The target was a DUF2087 domain-containing protein from Mycoplasmatota, possibly just one domain of it: MKFDISDDDFNAFLETYVLSRTPLKFKEVPAKEKRKYMMLCMIIHHIDPTKIYHEFELNDILKPMVDDYVMIRRYLVDYGFLNREIDGSKYWVDCDLTEYSKFNKA

The starting binder was a nanobody, numbered here sequentially along its chain: QVQLVESGGGSVQAGGSLRLSCAASGNVSNIKRIGWFRQAPGKEREGVAALLIKYGIPYYADSVKGRFTVSLDNAKNTVYLQMNSLKPEDTALYYCAALYREYDDSSGRFYPKYYWGQGTQVTVSA

Structure prediction before any mutation:
């Protein structure tokens, strides 16, 4: 993991930035990088690691979660959660989801 | 370059088992991920299982969890898909695909690209 995230850090993030967990929805994209990272750690569990996505399919998953879903899609790639083909047409999970298991729980 | 050869398809009754093989040859050191996909008639191709080679971490579609197991034989460069408790809805053409890091001369960078096998048919009768 990029950051050392305590349970207190995550609980504070949940209270401040998460509107709903079922369905997953965020108030806004956090300004601070550690909080953005926690948001990405939650989102990755909603992306099927066996699928290859067209960009529009991935957008359809992200759009209900946050207003600036394009920014989040880019962060998911930049932080190494997803990877993509050179032309940007296809995306897939490129990380060990077990590293982020604590962000998948209530 | 890498070549993928699937084998092990066939016909089986519901509740039966099959083991698919995906043998990789050529420059296999650049393979990052091997995935199993399937396509039933009139449906889109869907992901079934994936294996991240570096970590040995498997992933499964919800529809096959607990029934299918992916594994790797490093000595043979072969990925297996063990399919147990087969159902008629598992009937499909099964493909393996390798995520290969390919060098692009024009950019001087490595880029990921999927290479596909030709597929092997699995038929499960009621």
């Amino acid at each position: 993991m990029k950051f050392d995230i305590s349970d207190d850090d995550f609980n504070a993030f949940l209270e401040t930035y998460v509107l709903s967990r079922t369905p997953l929805k965020f108030k806004e994209v956090p300004a601070k990088e550690k909080r953005k990272y926690m948001m990405l750690c939650m989102i990755i569990h909603h992306i099927d690691p066996t699928k290859i996505y067209h960009e529009f399919e991935l957008n359809d998953i992200l759009k209900p979660m946050v207003d600036d879903y394009v920014m989040i899609r880019r962060y998911l790639v930049d932080y190494g959660f997803l990877n993509r083909e050179i032309d940007g047409s296809k995306y897939w999970v490129d990380c060990d989801l077990t590293e982020y298991s604590k962000f998948n729980k209530a | 370059q890498v070549q993928l050869v699937e084998s092990g398809g066939g016909s089986v009754q519901a509740g039966g088992s099959l083991r698919l093989s995906c043998a990789a040859s050529g420059n296999v050191s650049n393979i990052k991920r091997i995935g199993w996909f399937r396509q039933a008639p009139g449906k889109e191709r869907e992901g079934v299982a994936a294996l991240l080679i570096k970590y040995g971490i498997p992933y499964y579609a919800d529809s096959v969890k607990g029934r299918f197991t992916v594994s790797l034989d490093n000595a043979k460069n072969t990925v297996y898909l063990q399919m147990n408790s087969l159902k008629p809805e598992d009937t499909a053409l099964y493909y393996c695909a390798a995520l290969y890091r390919e060098y692009d001369d024009s950019s001087g960078r490595f880029y990921p690209k999927y290479y596909w096998g030709q597929g092997t048919q699995v038929t499960v009768s009621a």

The site comprised the target's Pro49 to Ile52 loop, strand residues Asn83, Arg84, Trp92 and Val93, nearby loop residues including Glu85, Ile86 and Asp94 to Asp96, and helical Leu97. At the start, the binder's Arg33 and Tyr59 hydrogen-bonded to target backbone, while its CDR3 and framework packed against Ile52, Ile86 and Trp92. All structures and outcomes here are computed predictions that no experiment has checked. Each variant was made from, and compared with, the best design so far, called the incumbent.

The replacement Y114W, in CDR3, raised computed binding. Like the tyrosine, the tryptophan packed against the target's Ile52 and Trp92, and its larger ring probably covered this hydrophobic pair more fully. The variant became the incumbent.

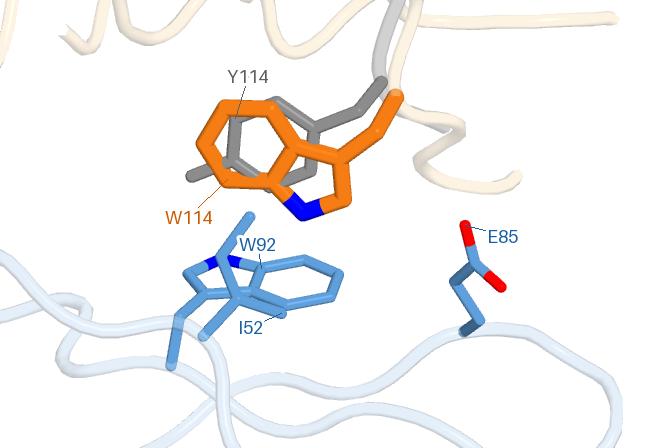
Y114W beside target Ile52, Glu85 and Trp92, with the old side chain gray, the new one orange and target residues blue. Throughout, dashed lines are the polar contacts of just the one model drawn; a bond that most other predictions lack is treated as absent in the text.

With W114V, computed binding fell steeply. Valine still reached the target's Ile52 and Trp92 and added packing and a backbone hydrogen bond with Glu85, but the binder's Arg33 lost its bond to Val93. The additions apparently could not make up for a broad ring.

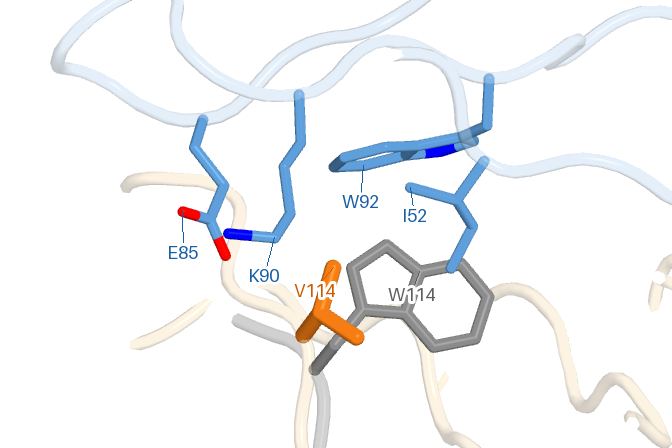
W114V with target Ile52, Glu85, Lys90 and Trp92.

A50S, in CDR2, scored far below the incumbent. Alanine had only grazed the target's Pro49 and Thr50, yet with serine the binder could not be placed reliably. So light a contact does not explain the loss.

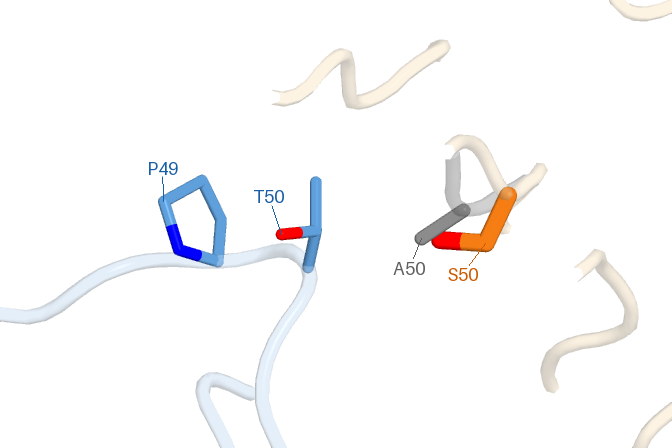
A50S, laid onto the earlier pose, with target Pro49 and Thr50.

Y59K, also in CDR2, sent computed binding sharply down. Tyrosine had packed on the target's Pro49 and Leu97 and hydrogen-bonded to the backbone of Cys95 and Leu97. No dependable pose emerged with lysine, whose flexible, charged chain is a poor substitute for a rigid ring.

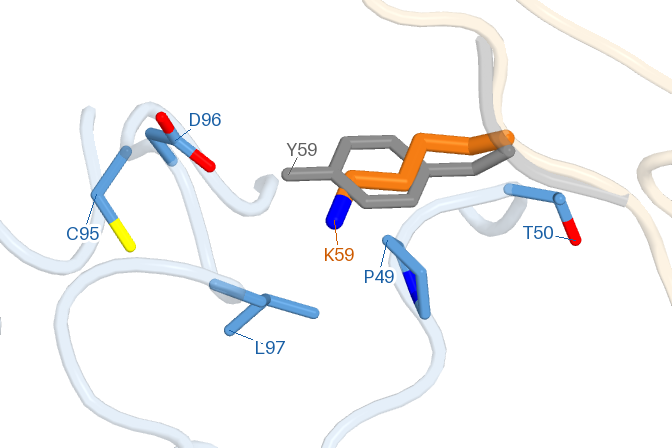
Y59K, laid onto the earlier pose, with target Pro49, Cys95 and Leu97.

Together, Y111L, K113N and W114L in CDR3 scored far lower. Leu111 kept the packing on the target's Ile86, Asn113 lost a faint contact with Glu85, and Leu114 left Ile52 and Trp92 for Lys90. The binder's Tyr55 gained contact with Asp96, but its Trp116 came off Ile52. Uncovering the hydrophobic patch was a plausible cause, though no replacement was isolated.

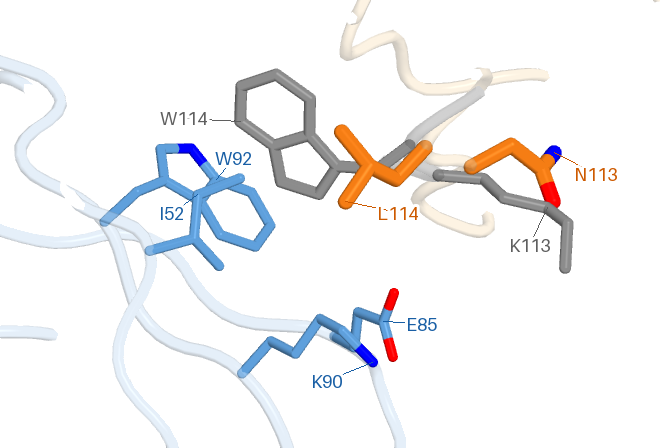
W114L and K113N with target Ile52, Glu85, Lys90 and Trp92.

Y59F brought a large drop in computed binding. Phenylalanine retained the ring but lacked the hydroxyl, and the pose became uncertain. This suggested that tyrosine's hydrogen bonds to the target's Cys95 and Leu97 helped fix the binder in place.

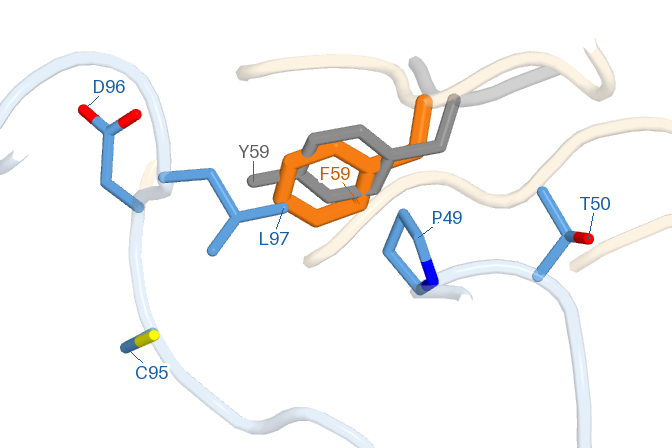
Y59F with target Pro49, Cys95 and Leu97.

A variant carrying R33S, Y111I and P112V ranked far beneath the incumbent and had no reliable pose. In CDR1, Arg33 had hydrogen-bonded to the backbone of the target's Pro49 and Val93, a span too long for serine. Tyr111 and Pro112 had packed on Ile86 and Trp92, so any of the three replacements could have contributed.

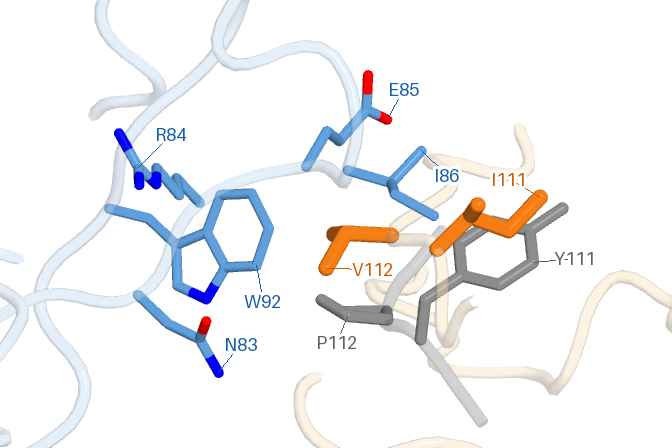
P112V and Y111I, laid onto the earlier pose, with target Ile86 and Trp92.

Computed binding went far down with A50L. Leucine packed on the target's Thr50, and the binder's Leu52 and Tyr55 gained contact with Asp96, but Tyr59 lost its bond to Cys95. Since serine had also fared badly, this position seemed to tolerate neither extra bulk nor polarity.

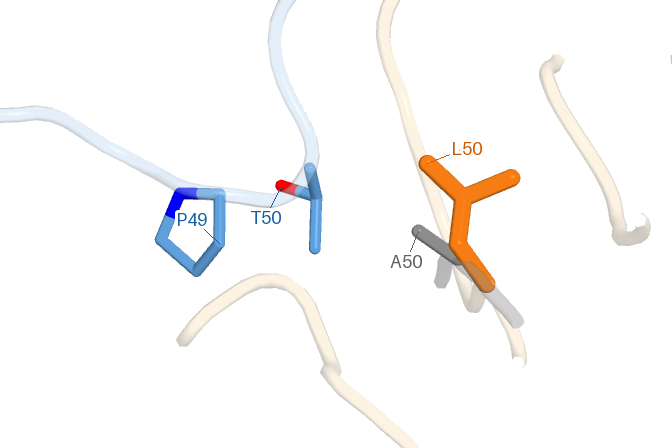
A50L with target Pro49 and Thr50.

The pair R33Y and Y59L scored well below the incumbent, with no trustworthy pose. It removed both side chains that had hydrogen-bonded to the target's backbone around Pro49 and Val93 to Leu97. Their separate costs could not be told apart.

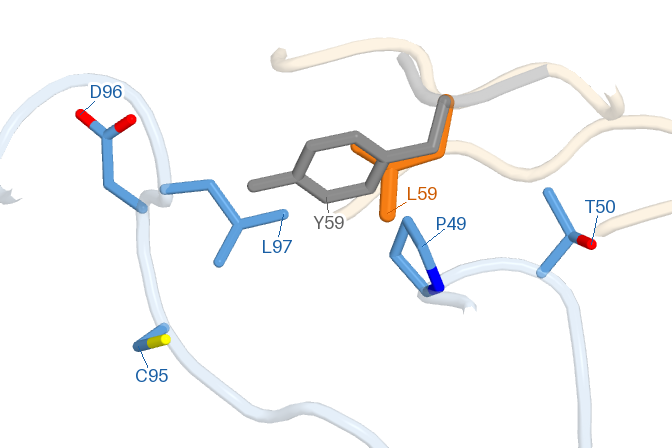
Y59L, laid onto the earlier pose, with target Pro49, Cys95 and Leu97.

Under Y55K, in CDR2, computed binding went up. Tyrosine had made no lasting contact, whereas lysine formed salt bridges with the target's Asp96 and Glu99. The binder's Lys32 also paired with Asp94, although Tyr59 lost its bond to Cys95. Positive charge appeared to suit this acidic stretch, and the variant became the incumbent.

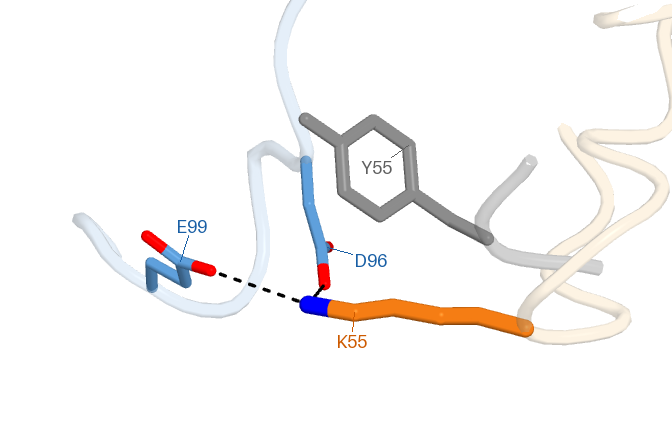
Y55K with target Asp96 and Glu99.

Y59F, now alongside Lys55, scored below the incumbent. This time the ring stayed packed on the target's Pro49 and Leu97, and the hydrogen bond to Leu97 disappeared. That pointed more directly to the value of the hydroxyl.

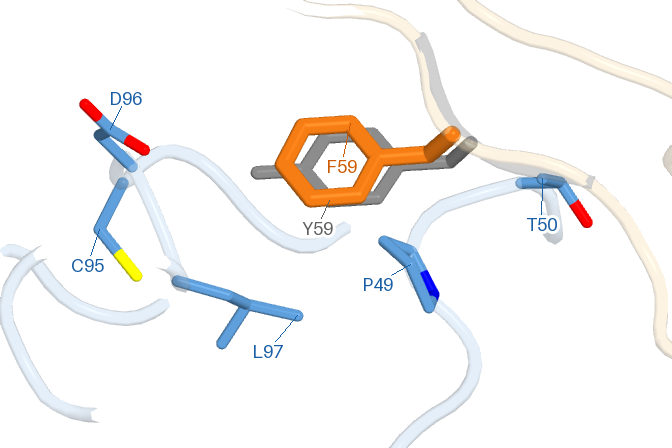
Y59F in the Lys55 design, with target Pro49, Cys95 and Leu97.

P58T in CDR2, with Y100A and P112N in CDR3, scored above the incumbent. Positions 58 and 100 made no consistent contact before or after. Asn112 kept proline's packing on the target's Trp92 and added hydrogen bonds to Asn83 and the backbone of Arg84. The binder's Tyr59 regained its bond to Cys95, while the salt bridges from Lys32 to Asp94 and Lys55 to Asp96 were lost. The asparagine's amide offered a plausible explanation, but it was not tested alone, and all three replacements were carried forward.

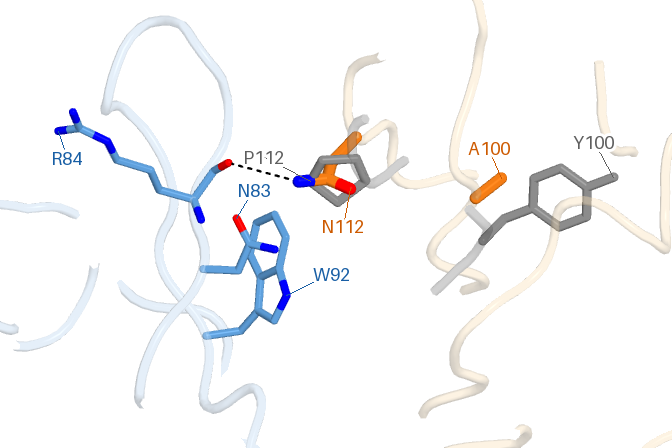
P112N and Y100A with target Asn83, Arg84 and Trp92.

Combining Y59S with N112L cut computed binding heavily and left the pose unresolved. Serine lacked the ring that had lain against the target's Pro49 and Leu97, and leucine's side chain could not hydrogen-bond to Asn83 or Arg84.

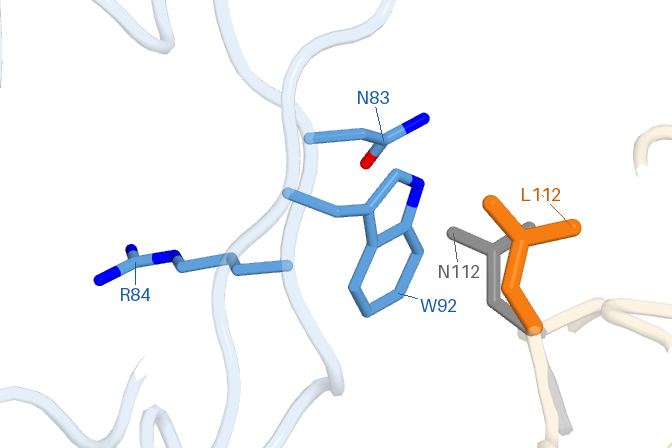
N112L, laid onto the earlier pose, with target Asn83, Arg84 and Trp92.

K32R in CDR1 and I57V in CDR2 together lifted computed binding. Lys32 had brushed the target's Asn83, whereas arginine made no stable contact, and valine packed on Asp96 as isoleucine had. The binder's Leu52 gained packing on Asp94, and its Lys55 on Cys95. CDR2 may have settled more closely, though the edited residues' own contacts did not explain the gain. Both replacements entered the incumbent.

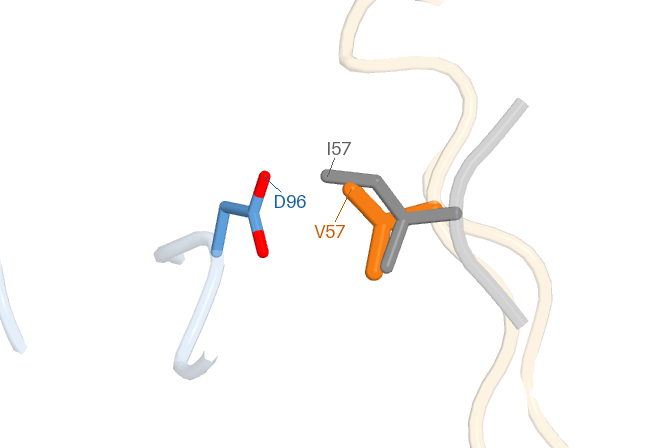
I57V with target Asp96.

R33G, L52N and K113L scored far lower as a set, and no convincing pose was found. Glycine had no side chain to reach the target's Pro49 and Val93. The other replacements altered residues that had packed on Asp94 and skimmed Glu85, so the loss could not be pinned on position 33.

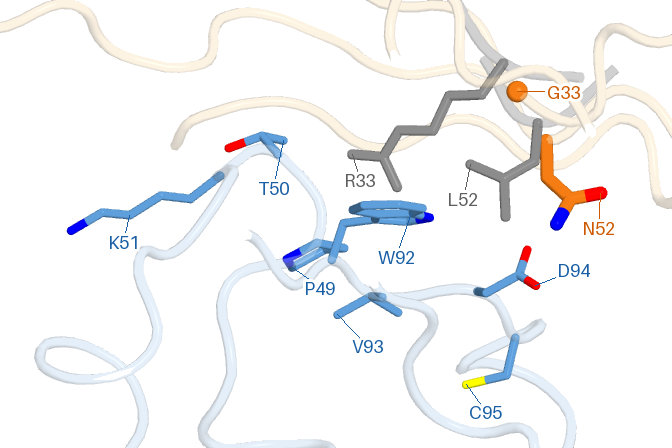
R33G and L52N, laid onto the earlier pose, with target Pro49, Val93 and Asp94.

A steep fall in computed binding followed Y59G, L99M and N112D, and the binder's placement was uncertain. Glycine removed the tyrosine's ring and hydroxyl, while the other two changed CDR3 residues lying against the target's Trp92. Aspartate also lacks the hydrogen-bond donor that asparagine had offered near Asn83 and Arg84.

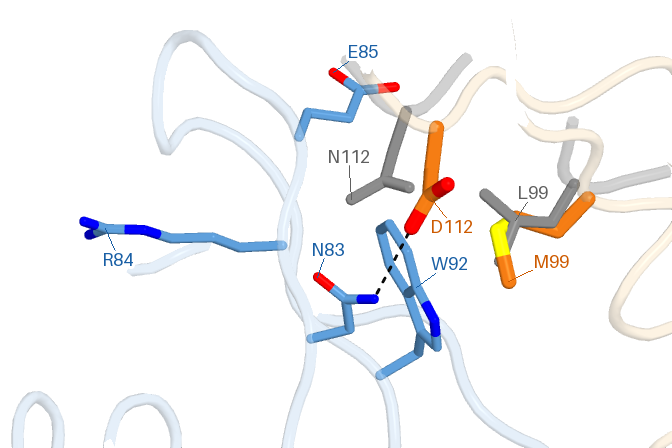
N112D and L99M with target Asn83, Arg84 and Trp92.

The CDR2 replacements L52F, V57I and Y59Q scored far below the incumbent, without a credible pose. Two enlarged the side chains resting on the target's Asp94 and Asp96. Glutamine can hydrogen-bond, but it probably could not reproduce tyrosine's packing on Pro49 and Leu97.

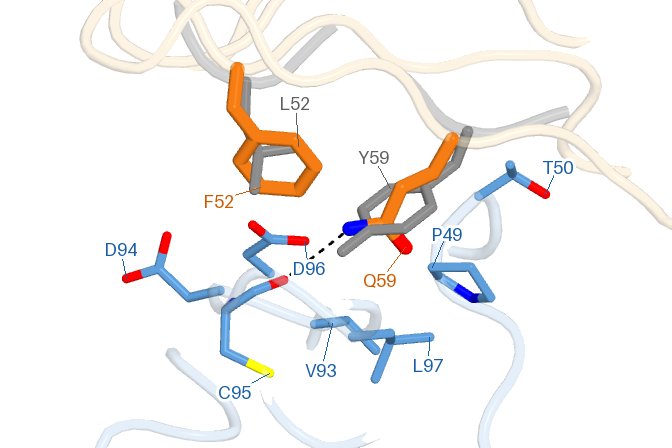
Y59Q and L52F with target Pro49, Asp94 and Leu97.

With K55F, Y59E and W114M, computed binding dropped greatly and no pose was well supported. Lys55, by then paired with the target's Asp94, lost its charge, and glutamate brought a negative one near that acidic loop. Methionine replaced the ring over Ile52 and Trp92. Each was a plausible liability.

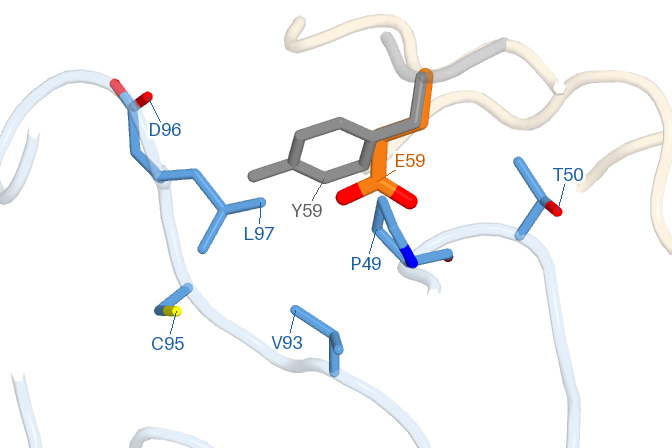
Y59E, laid onto the earlier pose, with target Pro49, Cys95, Asp96 and Leu97.

A50Y, L52F and Y59M likewise scored far under the incumbent and gave no secure pose. Large rings replaced smaller side chains beside the target's Pro49, Thr50 and Asp94, possibly crowding CDR2, and methionine lacked the hydroxyl that had bonded to Cys95 and Leu97.

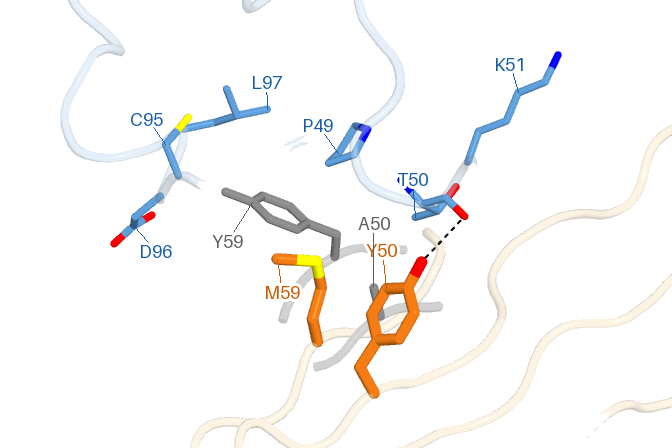
Y59M and A50Y with target Pro49, Thr50, Cys95 and Leu97.

The best design overall carried K32R, Y55K, I57V, P58T, Y100A, P112N and Y114W. It scored far above the start, and its interface was predicted with confidence: QVQLVESGGGSVQAGGSLRLSCAASGNVSNIRRIGWFRQAPGKEREGVAALLIKKGVTYYADSVKGRFTVSLDNAKNTVYLQMNSLKPEDTALYYCAALAREYDDSSGRFYNKWYWGQGTQVTVSA

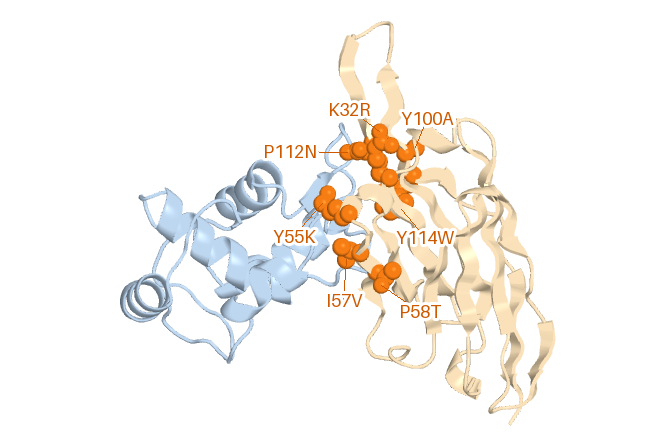
The whole final complex, with the target pale blue, the binder pale orange and side chains that differ from the start as orange spheres.

For this target, the predictions favored hydrogen bonds to exposed backbone and broad hydrophobic cover. The binder's Tyr59 had the clearest support: its ring lay on Pro49 and Leu97, its hydroxyl bonded to Cys95 and Leu97, and every variant replacing it scored lower. Arg33 reached the backbone of Pro49 and Val93, though it was only ever replaced in combination. The target's Ile52 and Trp92 were best covered by tryptophan at binder position 114, helped by framework Phe37 and Trp116 on Ile52 and by Leu99 on Trp92.

Around this core, the predictions favored lysine at binder position 55 facing the acidic loop, with aliphatic Leu52 and Val57 against the target's Asp94 and Asp96. More tentatively, they favored asparagine at position 112 beside Asn83 and Arg84. They argued against losing either part of Tyr59, putting a smaller aliphatic side chain at position 114, or making Ala50 larger or more polar.